The target is a class IV aminotransferase from Actinomycetes, or possibly one domain of it.

Target sequence: MASRELNGHPVTAGELQTLALTNYGHFTTMRARHGRVRGLALHLRRLTDDSRTLFHADLDPDRVRALARRLAPVTTPDVVLRVTVFDPALDLGRLAADAHPAVLVTCLL

Starting minibinder sequence: MEIDEDAPPSVRRIARQLAERYDNVEKVTIKPIELEDFTIYEIVFKFKDDPDSESGVFLAERR

Predicted structure:
């Protein structure tokens, strides 16, 4: 059972290492109870605003919602989710290059 | 709004700019994570009316 997915697929250790070593991105942490998140629209808006600011990229909030639902379906009583947006191919020496950010969803209990 | 003062001016400026896009940020914390060639700053926003949520940004600066 996956507790961490990058773009909807189980994340690899190598991809997590890339996040740790390039570490340019943004996140939101939210609590989901029975598939519901208080202030979900605000969380999604912050993610889209931050992706535009940091990556000049248009993050689709409906796609993010679907990705989060994969790890916190309505049958889940209480979990903390963290949505992290980063570019797994980003080189810190080339921050001006066209970014292709990915969406990592992590279930934190 | 309270902003952690221990970070470099460039990081604090970015943190303030990002926080000011929202009207309910209560506190901004900035945690440095030191690596060999970089310092990574975790910038976390806490909101007045929602203690269960956080937002944030990771930024790297070359040393």
């Amino acid at each position: 059972m996956a507790s961490r997915e990058l773009n909807g697929h189980p994340v690899t250790a190598g991809e997590l290492q890339t996040l740790a070593l390039t570490n340019y991105g943004h996140f939101t942490t939210m609590r989901a109870r029975h598939g519901r998140v208080r202030g979900l629209a605000l969380h999604l808006r912050r993610l889209t605003d931050d992706s535009r600011t940091l990556f000049h990229a248009d993050l689709d909030p409906d796609r993010v919602r679907a990705l989060a639902r994969r790890l916190a379906p309505v049958t889940t009583p209480d979990v903390v989710l963290r949505v992290t947006v980063f570019d797994p191919a980003l080189d810190l020496g080339r921050l001006a290059a066209d970014a292709h950010p990915a969406v990592l969803v992590t279930c934190l209990l | 709004m309270e902003i952690d003062e221990d970070a470099p001016p460039s990081v604090r400026r970015i943190a303030r700019q990002l926080a000011e896009r929202y009207d309910n940020v209560e506190k901004v914390t900035i945690k440095p994570i030191e690596l060999e060639d970089f310092t990574i700053y975790e910038i976390v926003f806490k909101f007045k009316d929602d203690p269960d949520s956080e937002s944030g940004v990771f930024l790297a600066e070359r040393r």

All structures and outcomes described here are predictions from models, and none has been checked by experiment.

The replacement Gly56→Lys, in the binder's third strand, is predicted to diminish binding. Neither the starting design nor this mutant settles into a reliable position on the target, so there are no contacts to explain the difference. Gly56 stays.

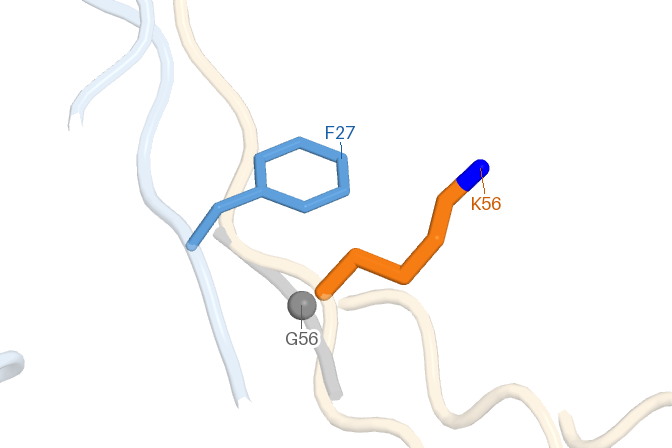
Gly56→Lys near target Phe27, with the old side chain in gray, the new one in orange and target residues in blue. In every panel, a dashed line is a polar contact in that particular model; only those that persist from model to model count as bonds in the text.

Gly56→Phe is also predicted to diminish binding, and the docking remains uncertain. Since a flexible, charged side chain and an aromatic one both fare worse than glycine, this position may have little room to spare. The starting sequence is kept.

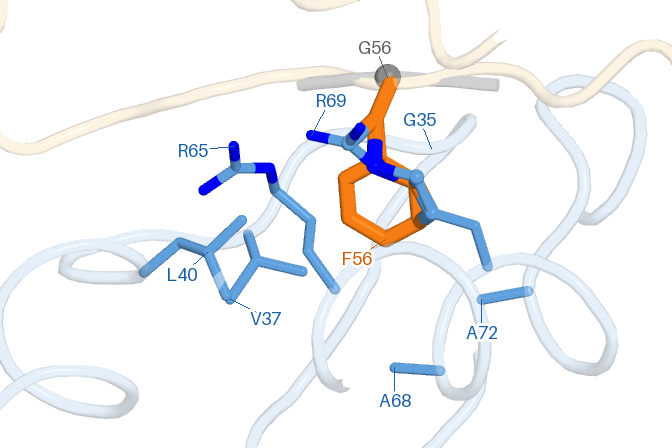
Gly56→Phe, with the old binder laid onto the new pose, near target Val37, Leu40, Arg65 and Arg69.

Glu54→Arg, in the same strand, is predicted to boost binding. The binder now takes up a defined position, with the backbone of Arg54 hydrogen-bonding to target Thr28 and to the backbone of target Thr29. These bonds do not use the arginine side chain, but trading a negative charge for a positive one may favor this way of docking. The mutant becomes the best design so far.

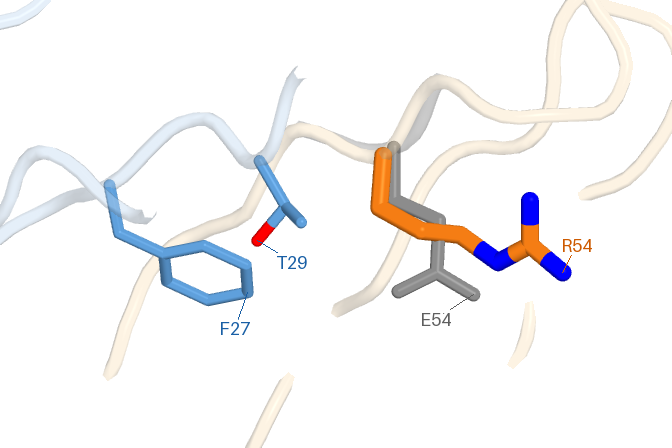
Glu54→Arg beside target Phe27 and Thr29.

Predicted binding rises again with Asp23→Glu, in a binder loop. Neither acid makes a lasting contact with the target here, although binder Val57 now rests against target His26. The benefit appears indirect, and Glu23 is carried forward.

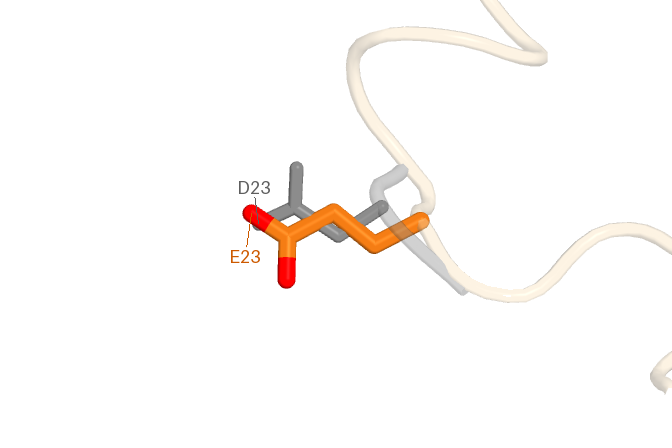
Asp23→Glu, with no target residue near enough to be drawn.

Together, Val57→Glu and Leu59→Tyr are predicted to diminish binding sharply. In the best design so far, both third-strand residues lie against target Leu54, and Val57 also touches target His26. The mutant has no dependable docking. A charge beside leucine or a bulkier ring could each spoil this nonpolar contact, and both replacements are dropped.

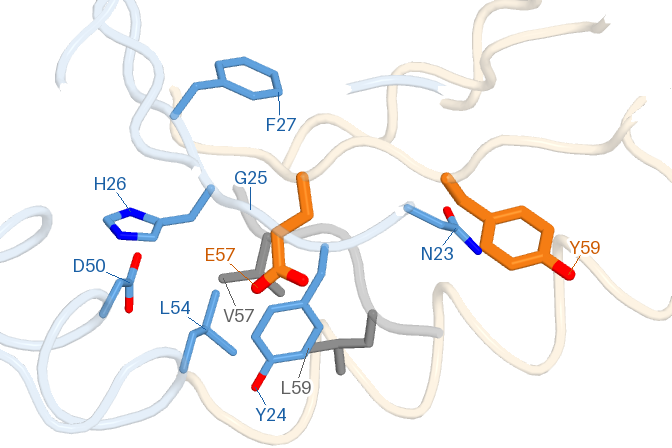
Val57→Glu and Leu59→Tyr, with target residues including Tyr24, His26 and Leu54.

Val44→Ile, in the second strand, is predicted to diminish binding. Valine grazes target Phe27, whereas the larger isoleucine makes no persistent contact. Binder Leu59 gains packing against target Tyr24, but Val57 loses target His26, suggesting that the extra carbon shifts the sheet. Valine is retained.

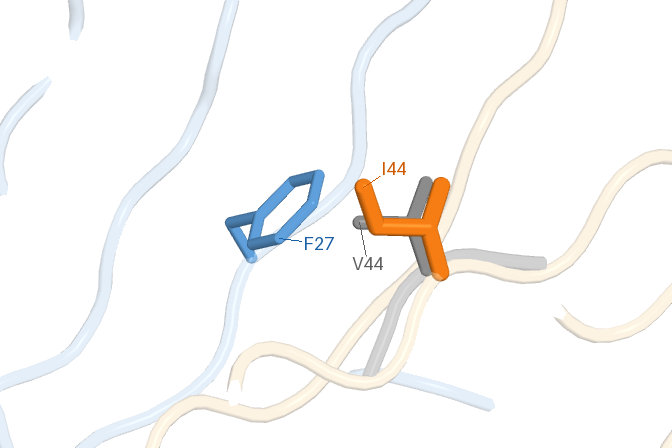
Val44→Ile near target Phe27.

With Phe38→Leu, also in the second strand, predicted binding is essentially unchanged. The ring's contact with target Leu92 disappears, as does a salt bridge from binder Asp52 to target Arg33. Neither seems to contribute much, and the replacement is not adopted.

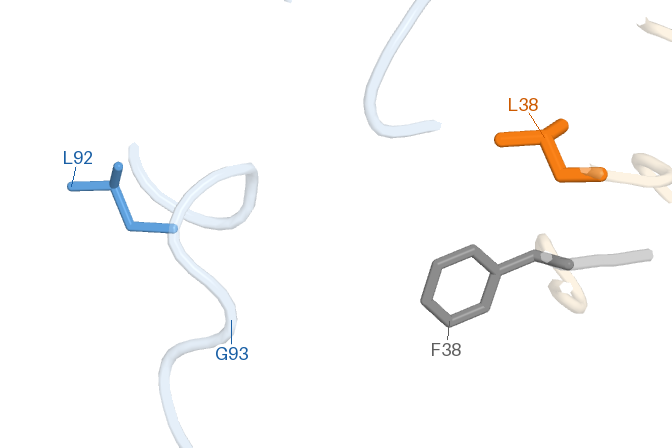
Phe38→Leu near target Leu92 and Gly93.

Glu42→Gln is predicted to boost binding greatly. This second-strand glutamate only brushes target Phe27, and glutamine has no stable contact, but the surrounding fit changes. Binder Val44 packs against Phe27, Ser55 meets target Arg46, and Leu59 forms a backbone hydrogen bond with target Asn23, while Phe38 leaves target Leu92. Removing a charge near an aromatic surface plausibly lets the sheet seat more closely. This is the new best design so far.

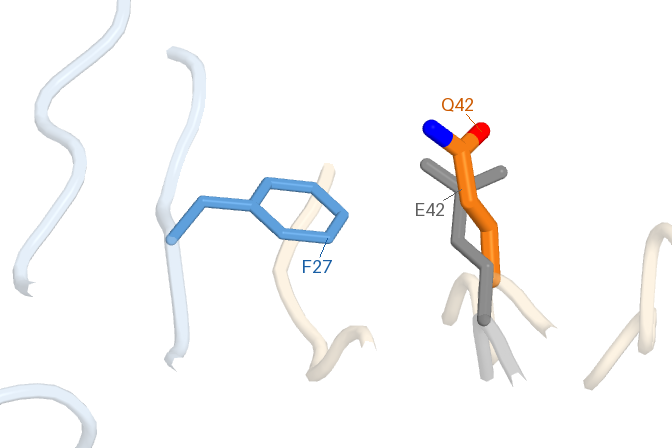
Glu42→Gln near target Phe27.

A mutant combining Arg21→Tyr, Asp49→Ala, Arg54→Leu and Leu59→His is predicted to diminish binding severely. Before the change, Arg21 in the binder's helix lies against target Asp49, pairs with target Asp50 and hydrogen-bonds to target Thr53. The binder's own Asp49 skims target Arg38, while Arg54 and Leu59 make backbone bonds to the target. The mutant cannot be docked reliably, no single replacement can be blamed, and all are discarded.

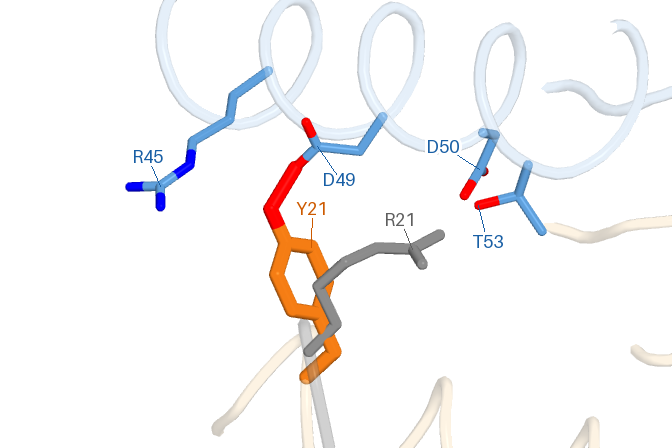
Arg21→Tyr beside target Arg45, Asp49, Asp50 and Thr53.

Lengthening a binder loop residue with Asp50→Glu is predicted to diminish binding. Aspartate rests on target Arg38, whereas glutamate forms a salt bridge with target Arg46. Binder Ser55 loses its packing on that arginine, and Leu59 gains target Tyr24. The new ion pair may merely displace another contact, and the best design so far stands.

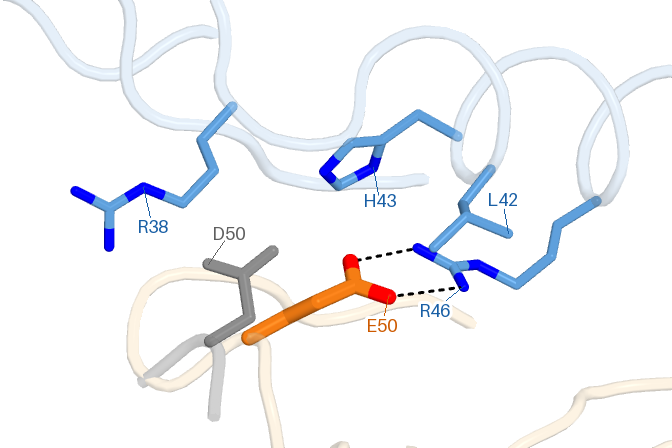
Asp50→Glu among target Arg38, Leu42, His43 and Arg46.

Ala60→Arg, in the third strand, leaves predicted binding about where it was. Alanine makes a backbone bond with target Asn23, while arginine hydrogen-bonds to the backbone of target Leu21 and touches target Leu92. The gains seem to be offset, as binder Val44 loses target Phe27 and Leu59 trades its bond with Asn23 for packing on target Tyr24. The mutant is set aside.

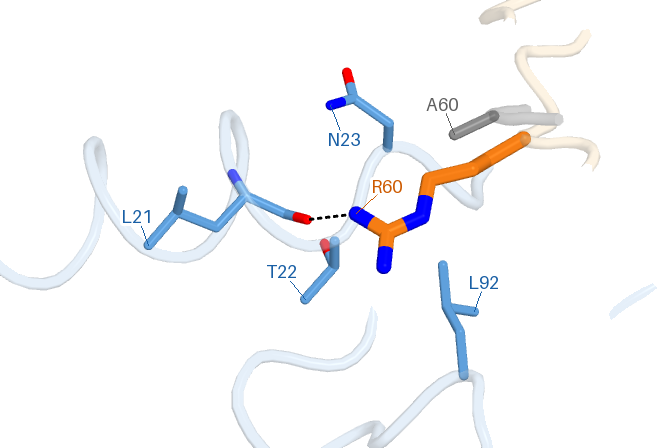
Ala60→Arg near target Leu21, Thr22, Asn23 and Leu92.

A steep fall in binding is predicted for Tyr22→Asn, Ile40→Met, Arg54→Asn and Leu59→Ala together. Binder Tyr22 had packed against target Arg46 and Asp50 and hydrogen-bonded to the latter, a reach that asparagine lacks. Ile40 had leaned on target Asn23, and Arg54 and Leu59 had supplied backbone bonds. With the docking now uncertain, their separate roles cannot be resolved, and none of the replacements is kept.

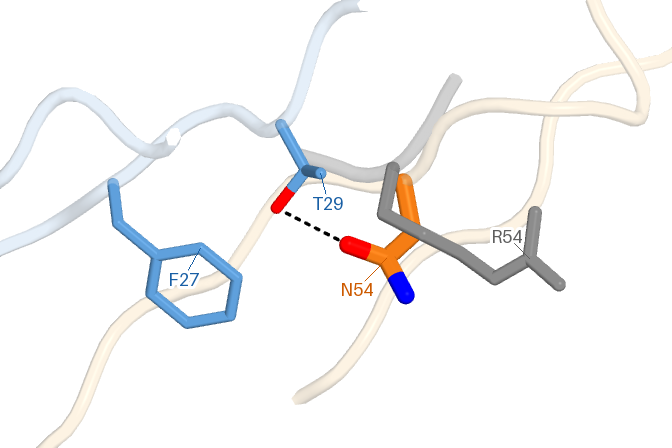
Arg54→Asn beside target Phe27 and Thr29.

Phe58→His is predicted to diminish binding. From the third strand, phenylalanine fills a site formed by target Leu19, Thr84 and the stretch from Asn23 to Phe27. Histidine keeps the backbone bond with target Gly25 and adds hydrogen bonds to Asn23, but packs only against that residue. Binder Val44, Ser55 and Val57 also lose packing, although Phe38 regains target Leu92. The polar bonds apparently cannot make up for a well-buried nonpolar ring, so Phe58 stays.

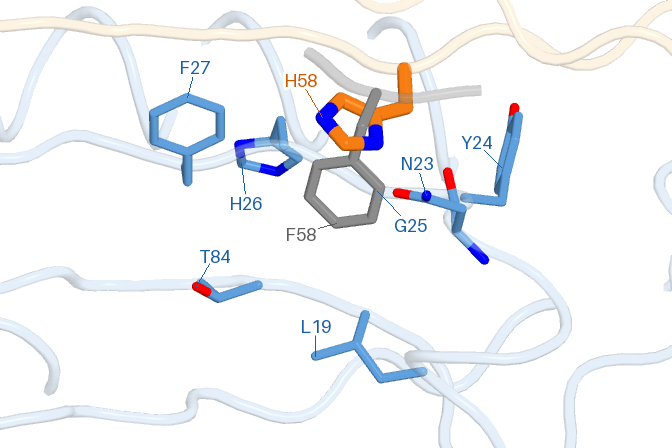
Phe58→His amid target Leu19, Asn23, Tyr24, Gly25, His26, Phe27 and Thr84.

Pairing Ala7→Lys with Asp50→Glu is predicted to boost binding. Binder Glu50 again leaves target Arg38 for a salt bridge with target Arg46. Ser55 loses its packing there, and Leu59 loses its bond with target Asn23. Because Asp50→Glu alone was unfavorable in the same background, Lys7 appears to make the difference. The contacts do not show how, since neither residue at this loop position stays in touch with the target. Both replacements enter the best design so far.

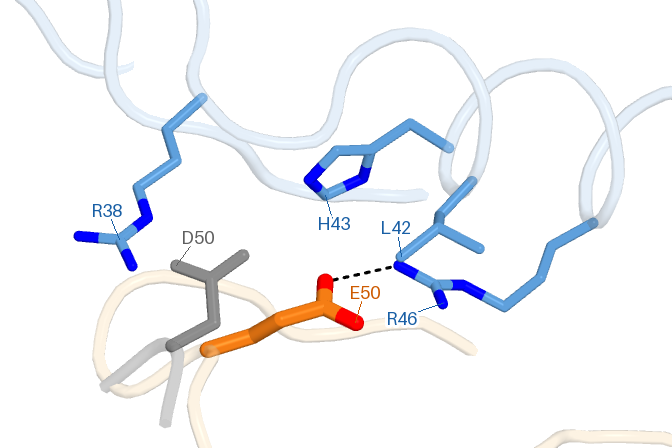
Asp50→Glu near target Arg38, Leu42, His43 and Arg46.

Leu18→Val, Arg21→Asn, Ser53→Ala and Ala60→Arg are jointly predicted to boost binding. In the binder's helix, Val18 lightly touches target Leu54 as well as target Asp50, which leucine already grazed. Asn21 still lies against target Asp49 but gives up arginine's salt bridges to Asp49 and Asp50 and its bond to target Thr53. Ala53 exchanges a hydrogen bond with target His43 for glancing contacts with that residue, Thr29 and Arg46. Arg60 bonds to the backbone of target Leu21, this time keeping the backbone bond with target Asn23. Credit cannot be assigned, but the Arg21 salt bridges are evidently dispensable in this combination. All four are carried forward.

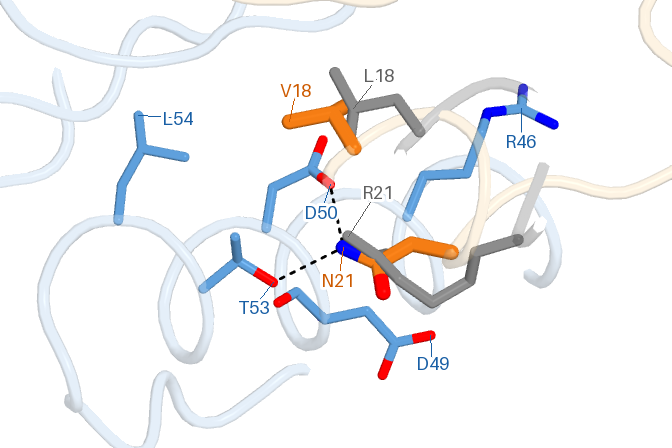
Arg21→Asn and Leu18→Val facing target Arg46, Asp49, Asp50, Thr53 and Leu54.

The combination of Asn21→Thr, Glu50→Arg, Arg54→Gln and Phe58→His is predicted to diminish binding drastically. No reliable docking remains. Binder Glu50 had touched target Leu42 and paired with target Arg46, which could repel an arginine, and Phe58→His was already unfavorable alone. The replacements at Asn21, beside target Asp49, and Arg54, beside target Thr28 and Thr29, may also contribute. The mutant is rejected.

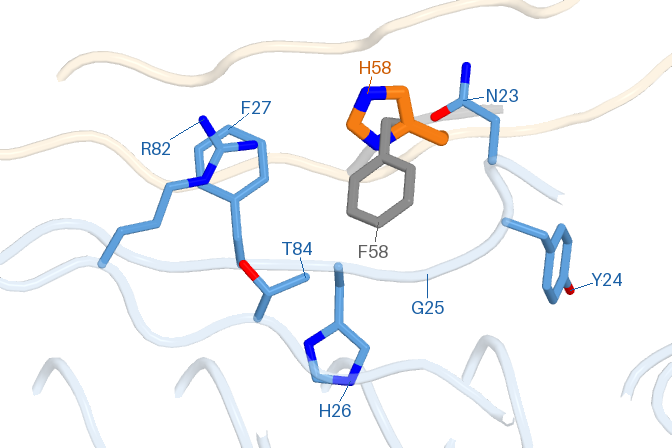
Phe58→His with target Asn23 through Phe27, Arg82 and Thr84.

Glu50→Tyr makes little difference to predicted binding. The ring spreads over target Arg38, Gly39 and Leu42, while the salt bridge to target Arg46 is lost and binder Asp52 lets go of target Arg31. Broader packing seems roughly to compensate for the ion pairs. Glu50 is retained.

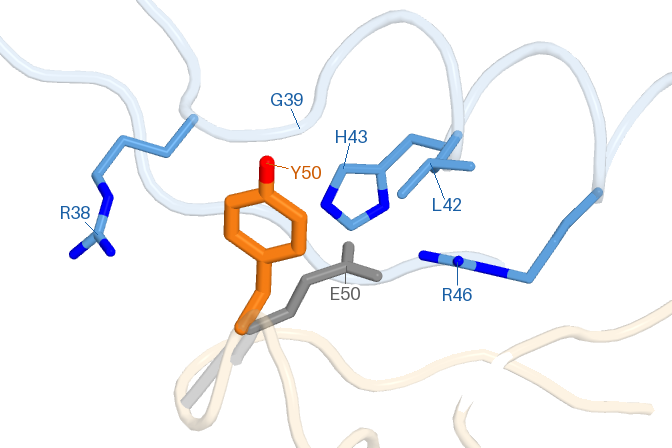
Glu50→Tyr among target Arg38, Gly39, Leu42, His43 and Arg46.

For Phe47→Ile with Leu59→Ile, the prediction is greatly diminished binding. Second-strand Ile47 still touches target Arg46, and Ile59 still touches target Tyr24 but lacks leucine's backbone bond with target Asn23. Binder Ile14, Val44 and Glu50 lose their packing on target Leu54, Phe27 and Leu42, respectively. Branching close to the backbone at either position may disturb the whole fit, and neither replacement is kept.

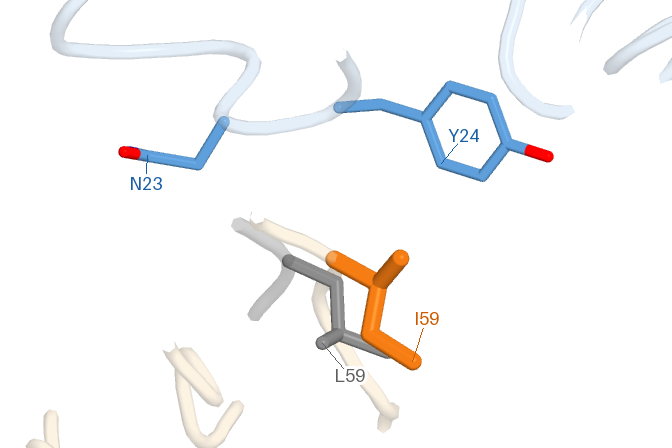
Leu59→Ile beside target Asn23 and Tyr24.

The best design overall carries Ala7→Lys, Leu18→Val, Arg21→Asn, Asp23→Glu, Glu42→Gln, Asp50→Glu, Ser53→Ala, Glu54→Arg and Ala60→Arg. It has a confidently modelled interface and is predicted to bind far better than the starting design.

Final sequence: MEIDEDKPPSVRRIARQVAENYENVEKVTIKPIELEDFTIYQIVFKFKDEPDARSGVFLRERR

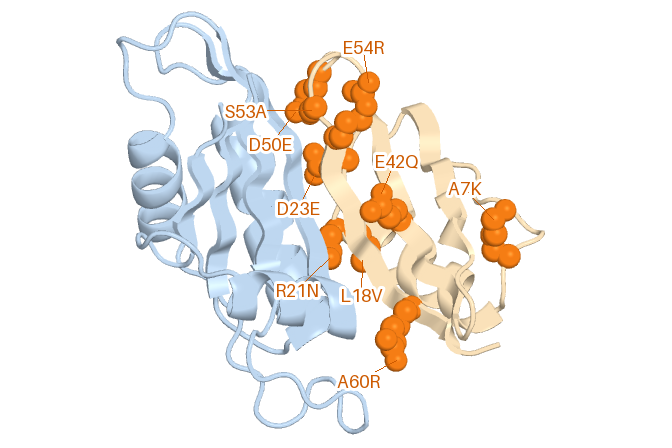
The whole final complex, with the target in pale blue, the binder in pale orange and side chains that differ from the start as orange spheres.

The predictions favor a binder whose third strand, from position 54 to 60, runs along target Asn23 to Thr29 and pairs with it through backbone hydrogen bonds. Along that strand they favor arginine over glutamate at 54, glycine at 56 against target Phe27, and a large nonpolar ring at 58. Ser55 hydrogen-bonds to target Thr28 and Arg46, while nonpolar Val57 covers target His26 and Leu54, and Leu59 covers Tyr24. On the neighboring strand, neutral Gln42 and compact Val44 suit the surface around target Phe27.

Around this core, binder Ile14 packs on target Leu54, Tyr22 and Phe47 lie against target Arg46, and binder Glu23, Glu50 and Asp52 pair with target Arg45, Arg46 and Arg31, respectively. The edges appear more forgiving, with position 50 accepting glutamate or tyrosine and position 38 accepting phenylalanine or leucine, and an added salt bridge is no guarantee of better predicted binding. The models disfavor negative charge at 42 or 54, large side chains at 56, a larger one at 44 and a polar ring at 58. They also suggest caution in replacing Arg54 or Leu59, since every mutant that did so fared far worse, though always with other replacements alongside.